# Designing a minibinder for a PPC domain-containing protein

The target is a PPC domain-containing protein from Desulfurococcales.

Target sequence: MSAYAVKGVYPVRLERNSLVPDAIATAVLERGLRGGLVLAIGGLKHAELGVYDRGAGRYVVQTLDAAADETLEVAPMLGNYLVTSSGHVSVHLHVNLAWRRGSAAGHLVSGLVDPFLEVFLVEVGDVVREVFFHRDV

Starting binder sequence: MKRTVSVQREPKYWKLQAEIYDDSGDGEPVLVERKNFYLATRRAAERLFRKFRAKHPEYEPVGLEF

Structure prediction before any mutation:
């Protein structure tokens, strides 16, 4: 009882101005998916990252905007999705972003896609909710 | 801290959004936490909202798009 089968791999191209995690949740709902991995690369022109701030003693949201003619290079976006026992989709994403003058990484609160995001959803099923039971709220 | 819960209607999904803001300063409240819950139908969103409010009465309802 040590491994679970991959039920399918679903490539999803998110177009410019798609919102994440919203567009990933839409893709999950449209395909009837239940739980799995999110893997992505691409670009964001705007991002809100949750990062721990030791000075504040709490998580804070850092806002990032790409300069004109740049993108926040997503390399990578990693995470998971699940459907709770209450039937709602939960998407949890962390991202590493890089641009000409810097980089930032953290929990992705929101992002605005530009020029696109190349996403793979790797479906496993309800075991994701069972293992990550702290997310079943 | 200021806690809010909202329900947003989108073309392809319903979103329950729970947020916490730090309102201890003089300026605009600062976002501390946001959790999104996505559902396919209005009825599912209403059910989740009622369950969430019963469990978390400290969240003030705002912007309910039922």
């Amino acid at each position: 009882m040590s491994a679970y089968a991959v039920k399918g791999v679903y490539p999803v191209r998110l177009e410019r101005n798609s919102l994440v995690p919203d567009a990933i949740a839409t893709a999950v709902l449209e395909r009837g998916l239940r739980g799995g991995l999110v893997l992505a690369i691409g670009g964001l022109k705007h991002a809100e990252l949750g990062v721990y701030d030791r000075g504040a003693g709490r998580y804070v949201v850092q806002t990032l905007d790409a300069a004109a003619d740049e993108t926040l290079e997503v390399a990578p976006m990693l995470g998971n999705y699940l459907v709770t026992s209450s039937g709602h989709v939960s998407v949890h994403l962390h991202v590493n972003l890089a641009w000409r003058r810097g980089s930032a990484a953290g929990h992705l609160v929101s992002g605005l896609v530009d020029p696109f995001l190349e996403v793979f959803l790797v479906e496993v099923g309800d075991v994701v909710r069972e293992v990550f039971f702290h997310r079943d709220v | 801290m200021k806690r809010t819960v909202s329900v947003q209607r989108e073309p392809k999904y319903w979103k329950l959004q729970a947020e916490i803001y730090d309102d201890s300063g003089d300026g605009e409240p600062v976002l501390v936490e946001r959790k999104n819950f996505y559902l396919a139908t209005r009825r599912a969103a209403e059910r989740l909202f009622r369950k969430f409010r019963a469990k978390h009465p400290e969240y003030e309802p705002v912007g309910l798009e039922f």

All structures and binding outcomes here are computed predictions, not laboratory measurements.

## L31→F/R34→N

L31→F/R34→N is predicted to impair binding severely. In the starting binder, both positions lie on strand 3: L31 rests against target V61, while R34 forms a salt bridge with target E48 and lies against target V109. The mutant cannot be placed reliably on the target. Asparagine is short and uncharged, so loss of the salt bridge is a plausible cause, although the bulkier phenylalanine may contribute. The starting design remains the current lead.

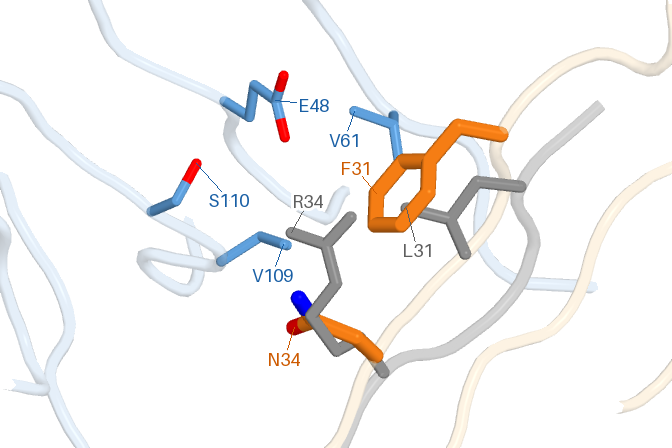
L31→F/R34→N with target E48, V61, V109 and S110, showing old side chains in gray, new ones in orange and target residues in blue. Dashes in these pictures mark polar contacts in a single prediction; only those that persist from model to model count as bonds in the text.

## K12→R/F37→H

For K12→R/F37→H, the prediction is that binding goes up. At binder loop position 12, arginine keeps lysine's contact with target T26 and its salt bridge to target E30. On strand 3, F37 lies against target H88 and V137; histidine gives up V137 but adds a hydrogen bond to H88. A less bulky side chain may suit this spot, though either change could account for the gain. Both are carried forward.

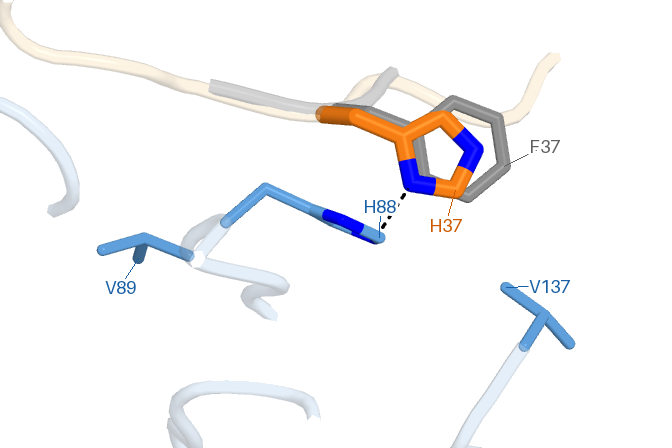
F37→H with target H88, V89 and V137.

## M1→Y/R34→F

The predicted affinity of M1→Y/R34→F sinks far below that of the current lead. Binder M1, in a loop, only grazes target R58, whereas R34 pairs with target E48. No dependable bound structure emerges. Phenylalanine could in principle cover target V109 but cannot replace the positive charge, making position 34 the likelier cause.

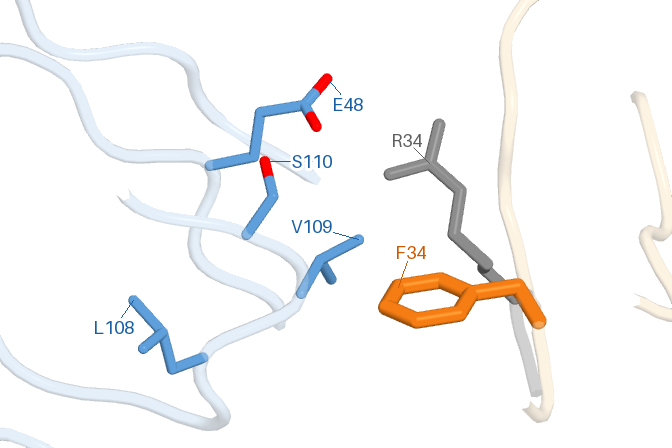
R34→F, overlaid on the earlier design's pose, with target E48, L108, V109 and S110.

## Y13→W/A40→L

The modelled grip of Y13→W/A40→L loosens sharply. In the current lead, Y13 on strand 2 lies against target D22 and hydrogen-bonds to it, and loop residue A40 just brushes target L29. The mutant's position on the target is uncertain. Tryptophan may be unable to reproduce tyrosine's hydrogen-bond geometry, but its effect cannot be separated from that of the leucine.

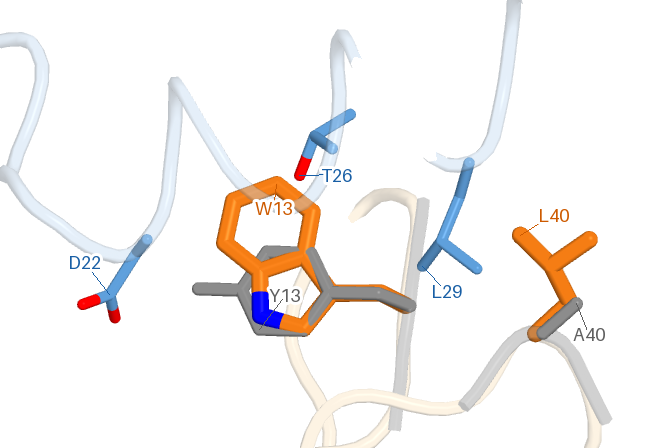
Y13→W/A40→L with target D22, T26 and L29.

## Y13→N/E33→A

Carrying Y13→N/E33→A, the binder is expected to attach less firmly. Its residue 13 leaves target D22, instead hydrogen-bonding to target T26 and touching target L29. Binder E10 also comes close to target D22, bringing like charges together. Binder position 33, on strand 3, has no lasting contact before or after, so the rearrangement around target D22 is the more likely explanation.

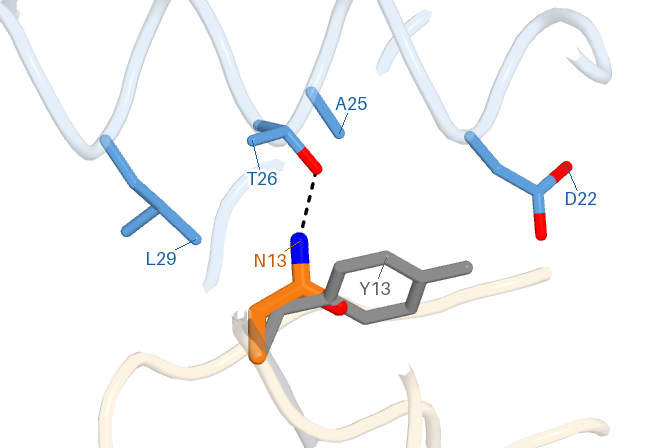
Y13→N with target D22, A25, T26 and L29.

## D22→W/R34→I

D22→W/R34→I appears, in the prediction, to impair binding greatly. The binder's own D22, on strand 2, forms a salt bridge with target R58, just as binder R34 does with target E48. Hydrophobic replacements cannot supply these charge pairings, which may explain why no convincing complex is found.

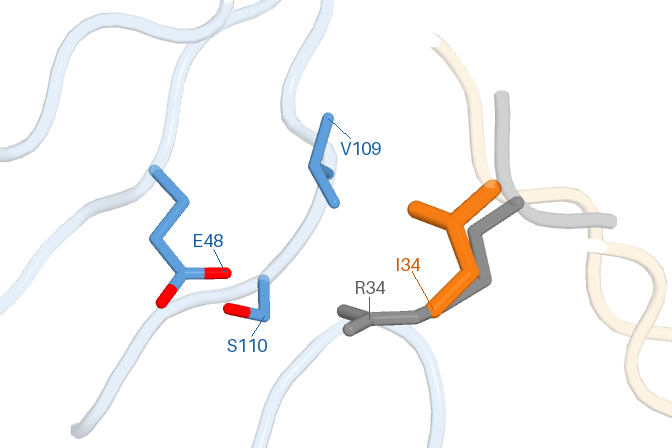
R34→I with target E48, V109 and S110.

## Y38→F/L39→M/L48→K

For Y38→F/L39→M/L48→K, computed binding is down. On binder strand 3, F38 keeps tyrosine's packing against target D22, A25 and V89 and the backbone hydrogen bond to V89, and it also touches target P21. Lacking the hydroxyl, however, it loses the hydrogen bond to target D22.

Binder M39 and K48, the latter on helix 1, meet target H88 as the leucines do, and K48 adds a hydrogen bond to the backbone of target V137. The missing hydroxyl may outweigh these additions, although it is not tested alone.

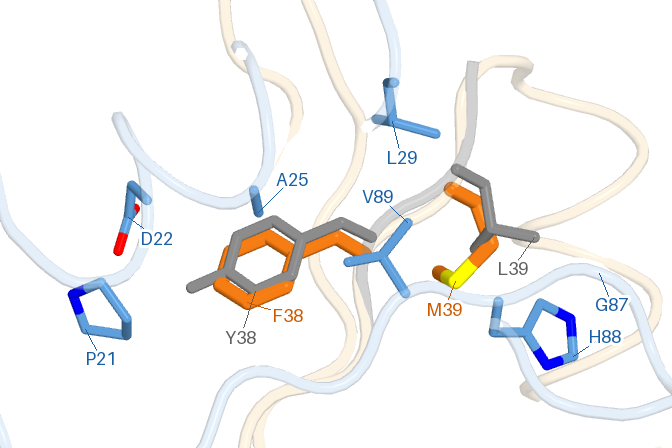
Y38→F/L39→M with target P21, D22, A25, L29, G87, H88 and V89.

## P11→D/H37→A

The predicted affinity of P11→D/H37→A rises above that of the current lead. Binder loop position 11 has no persistent target contact as either residue. Binder A37 still touches target H88 but gives up histidine's hydrogen bond, so that bond seems dispensable. The contacts do not explain the gain; a small residue may fit better at 37, or aspartate may influence the loop. This mutant becomes the current lead.

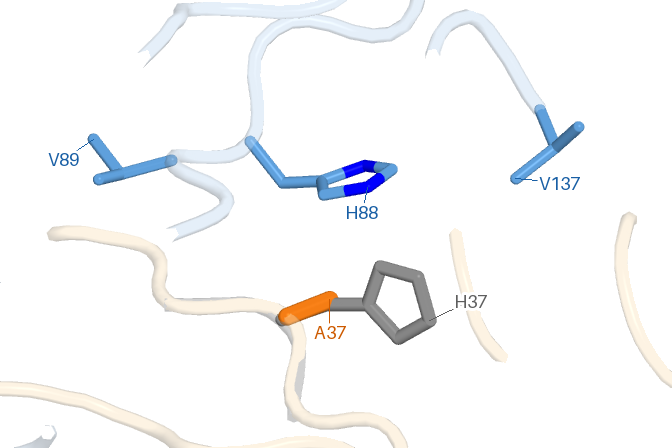
H37→A with target H88, V89 and V137.

## Y13→H/A37→L

With Y13→H/A37→L, the predicted grip loosens greatly. Binder H13 still lies against target D22, but its hydrogen bond goes to target T26, and binder E10 again approaches the like charge of target D22. The resemblance to Y13→N suggests that shorter polar residues cannot stand in for tyrosine. Binder L37 keeps alanine's contact with target H88, though its bulk may add to the penalty.

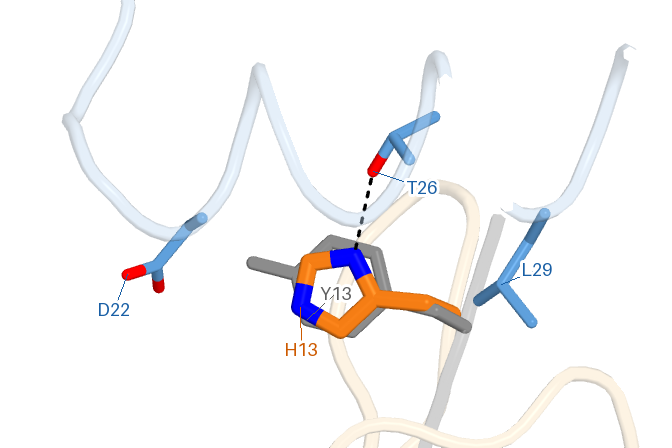
Y13→H with target D22, T26 and L29.

## L31→Y/K51→R

Carrying L31→Y/K51→R, the binder is predicted to attach far less firmly. Its residue 31 still rests on target V61, and its residue 51, on helix 1, still hydrogen-bonds to target S86. The contacts therefore leave the loss unexplained, although an aromatic ring may fit poorly in leucine's place.

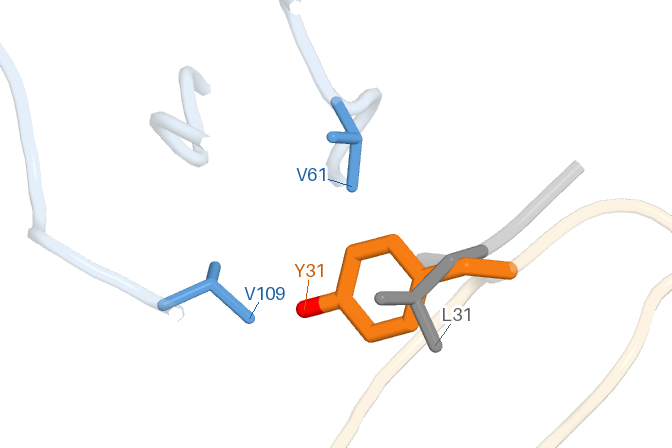
L31→Y with target V61 and V109.

## Y13→L/L48→I/K51→F

Y13→L/L48→I/K51→F is predicted to weaken binding drastically, and the mutant has no well-defined placement. Leucine cannot make the side-chain hydrogen bond from binder Y13 to target D22, nor phenylalanine that from binder K51 to target S86. Isoleucine also reshapes the side chain that meets target H88. Any of these could contribute.

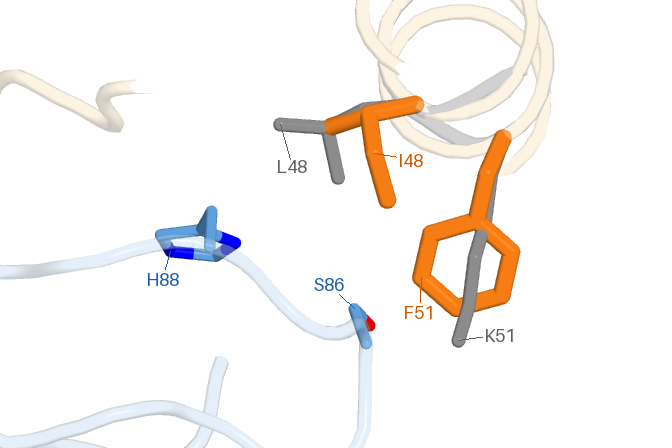
L48→I/K51→F, overlaid on the earlier design's pose, with target S86 and H88.

## D22→W/L31→F/L39→W

For D22→W/L31→F/L39→W, predicted binding is down steeply. In the current lead, binder D22 pairs with target R58, and binder L31 and L39 rest on target V61 and H88, respectively. The aromatic replacements remove a charge and may crowd these surfaces, but without a trustworthy bound structure this remains an inference.

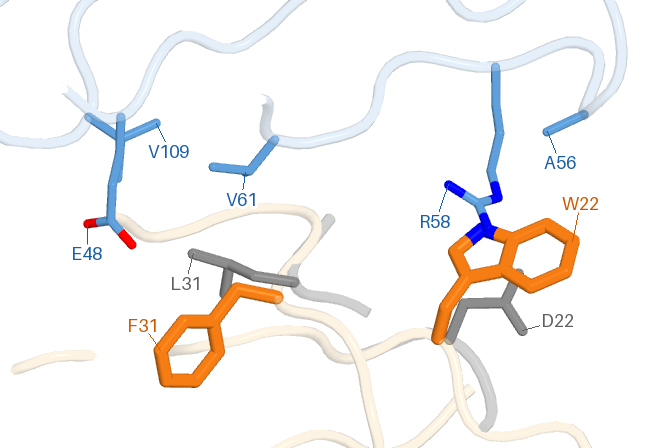
L31→F/D22→W, overlaid on the earlier design's pose, with target E48, A56, R58, V61 and V109.

## R12→A/N36→S/L48→H

The computed affinity of R12→A/N36→S/L48→H falls below that of the current lead. Binder A12 still touches target T26 but loses the salt bridge to target E30. On strand 3, N36 grazes target P21, V89 and S90, and serine grazes only V89 and S90. Binder H48 stays against target H88 and adds hydrogen bonds to it and to target S86, while binder K51 loses its own bond to S86. The new bonds apparently do not make up for what is lost.

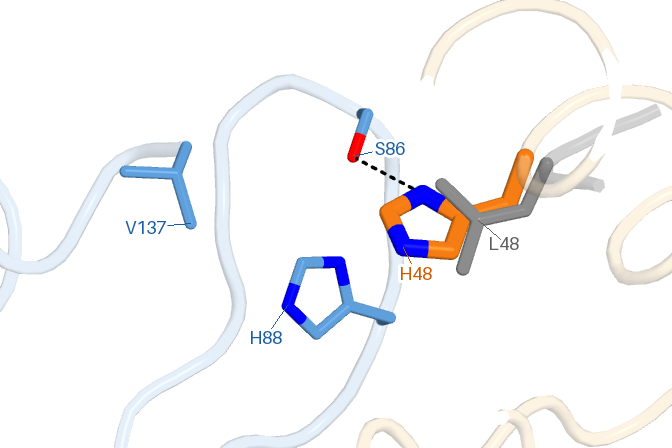
L48→H with target S86, H88 and V137.

## E10→G/A40→R/G63→E

The modelled grip of E10→G/A40→R/G63→E tightens. Where binder A40 scarcely reaches target L29, arginine packs against it, plausibly through the hydrocarbon part of its long side chain. Binder positions 10, on strand 1, and 63, in a loop, make no stable target contact before or after. Removing E10 might still help, since it approaches target D22 in some earlier mutants. No single change can be credited, and all three pass into the current lead.

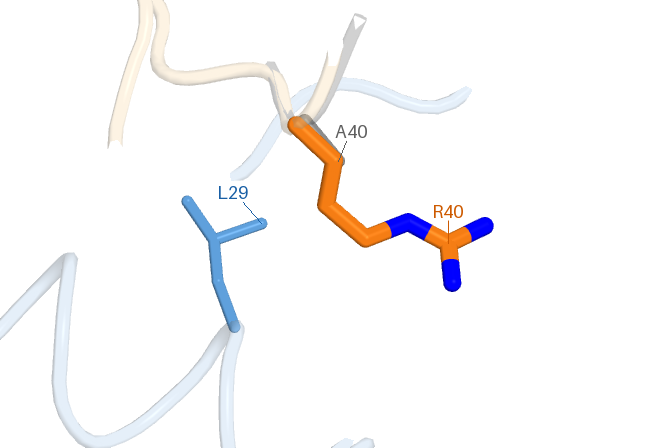
A40→R with target L29.

## V32→L/L39→E

Carrying V32→L/L39→E, the binder is expected to hold on much less firmly. These strand 3 positions keep their partners, 32 against target R58 and 39 against target H88, so no lost contact explains the result. Placing a charged carboxylate where leucine packs may be costly, as may the extra bulk at 32.

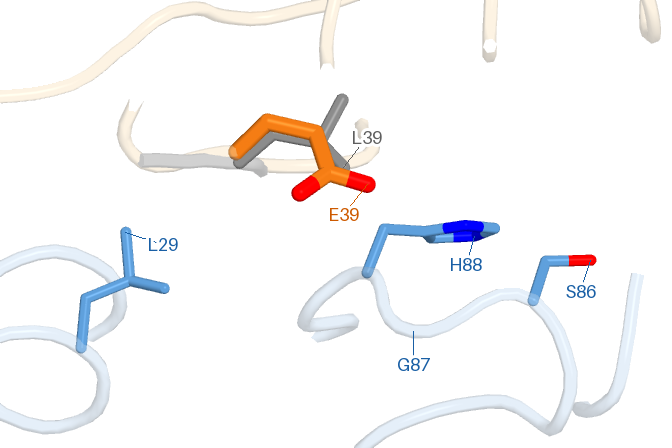
L39→E with target L29, S86, G87 and H88.

## L31→V/A37→V

L31→V/A37→V appears to impair predicted binding severely, leaving no reliable bound arrangement. Valine is shorter than binder L31, which reaches target V61, and larger than binder A37, which sits against target H88. It might leave a gap at one site and crowd the other, even though both stay hydrophobic.

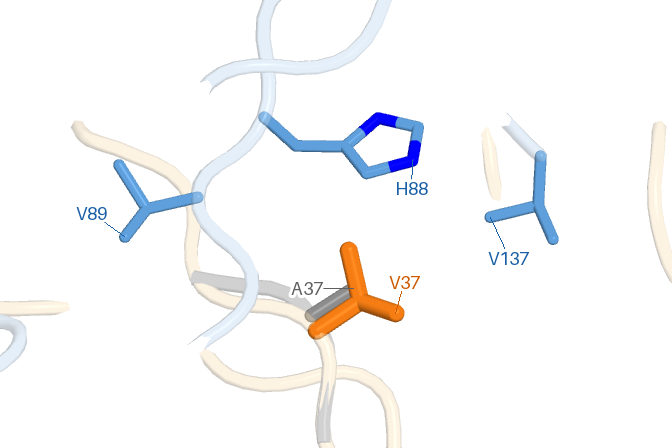
A37→V with target H88, V89 and V137.

## D22→P/L31→M/R34→M

For D22→P/L31→M/R34→M, computed binding is far down, and the mutant's docking is unresolved. The changes remove the binder charges that pair with target R58 and E48 and replace the leucine against target V61. Proline, which lacks a backbone amide hydrogen, may also disturb binder strand 2. The current lead is retained.

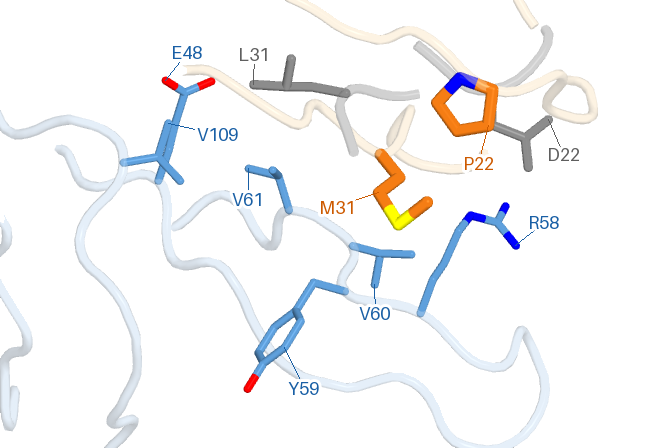
L31→M/D22→P, overlaid on the earlier design's pose, with target E48, R58, Y59, V60, V61 and V109.

## The final design and what the target favors

The best design carries E10→G/P11→D/K12→R/F37→A/A40→R/G63→E and is predicted to bind far better than the starting design, with a confidently modelled interface.

Final binder sequence: MKRTVSVQRGDRYWKLQAEIYDDSGDGEPVLVERKNAYLRTRRAAERLFRKFRAKHPEYEPVELEF

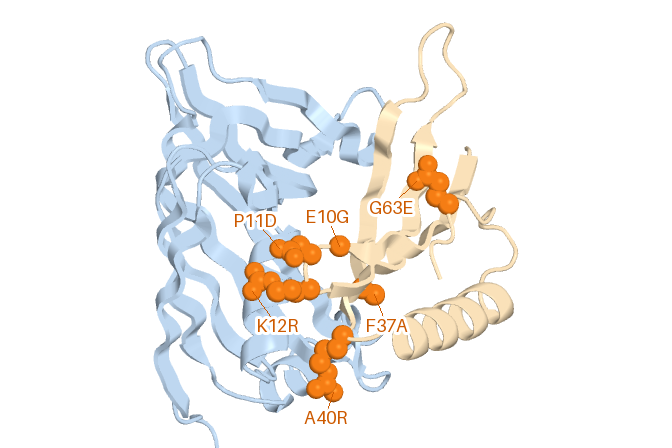
The whole final complex, with the target in pale blue, the binder in pale orange and side chains that differ from the start as orange spheres.

The predictions favor a binder that complements the target's charges: binder R34 against target E48, binder D22 against target R58, binder K15 against target D22, and arginine or lysine at binder position 12 against target E30. They also favor tyrosines at binder positions 13 and 38, which hydrogen-bond to target D22. Y38 further pairs its backbone with that of target V89.

For packing, the favored binder has L31 on target V61, V32 on target R58, and a small A37 alongside L39 and L48 around target H88. At binder position 40, a long arginine reaches target L29.

Because every mutant combines changes, preferences at individual positions are inferred. With that limit, the predictions argue against removing the binder's salt bridges, replacing its interface tyrosines, exchanging L31 even for another hydrophobic residue, enlarging A37 to valine or leucine, or placing a negative charge or large ring at 39. Around target H88, they seem to favor nonpolar side chains of suitable size over additional hydrogen bonds.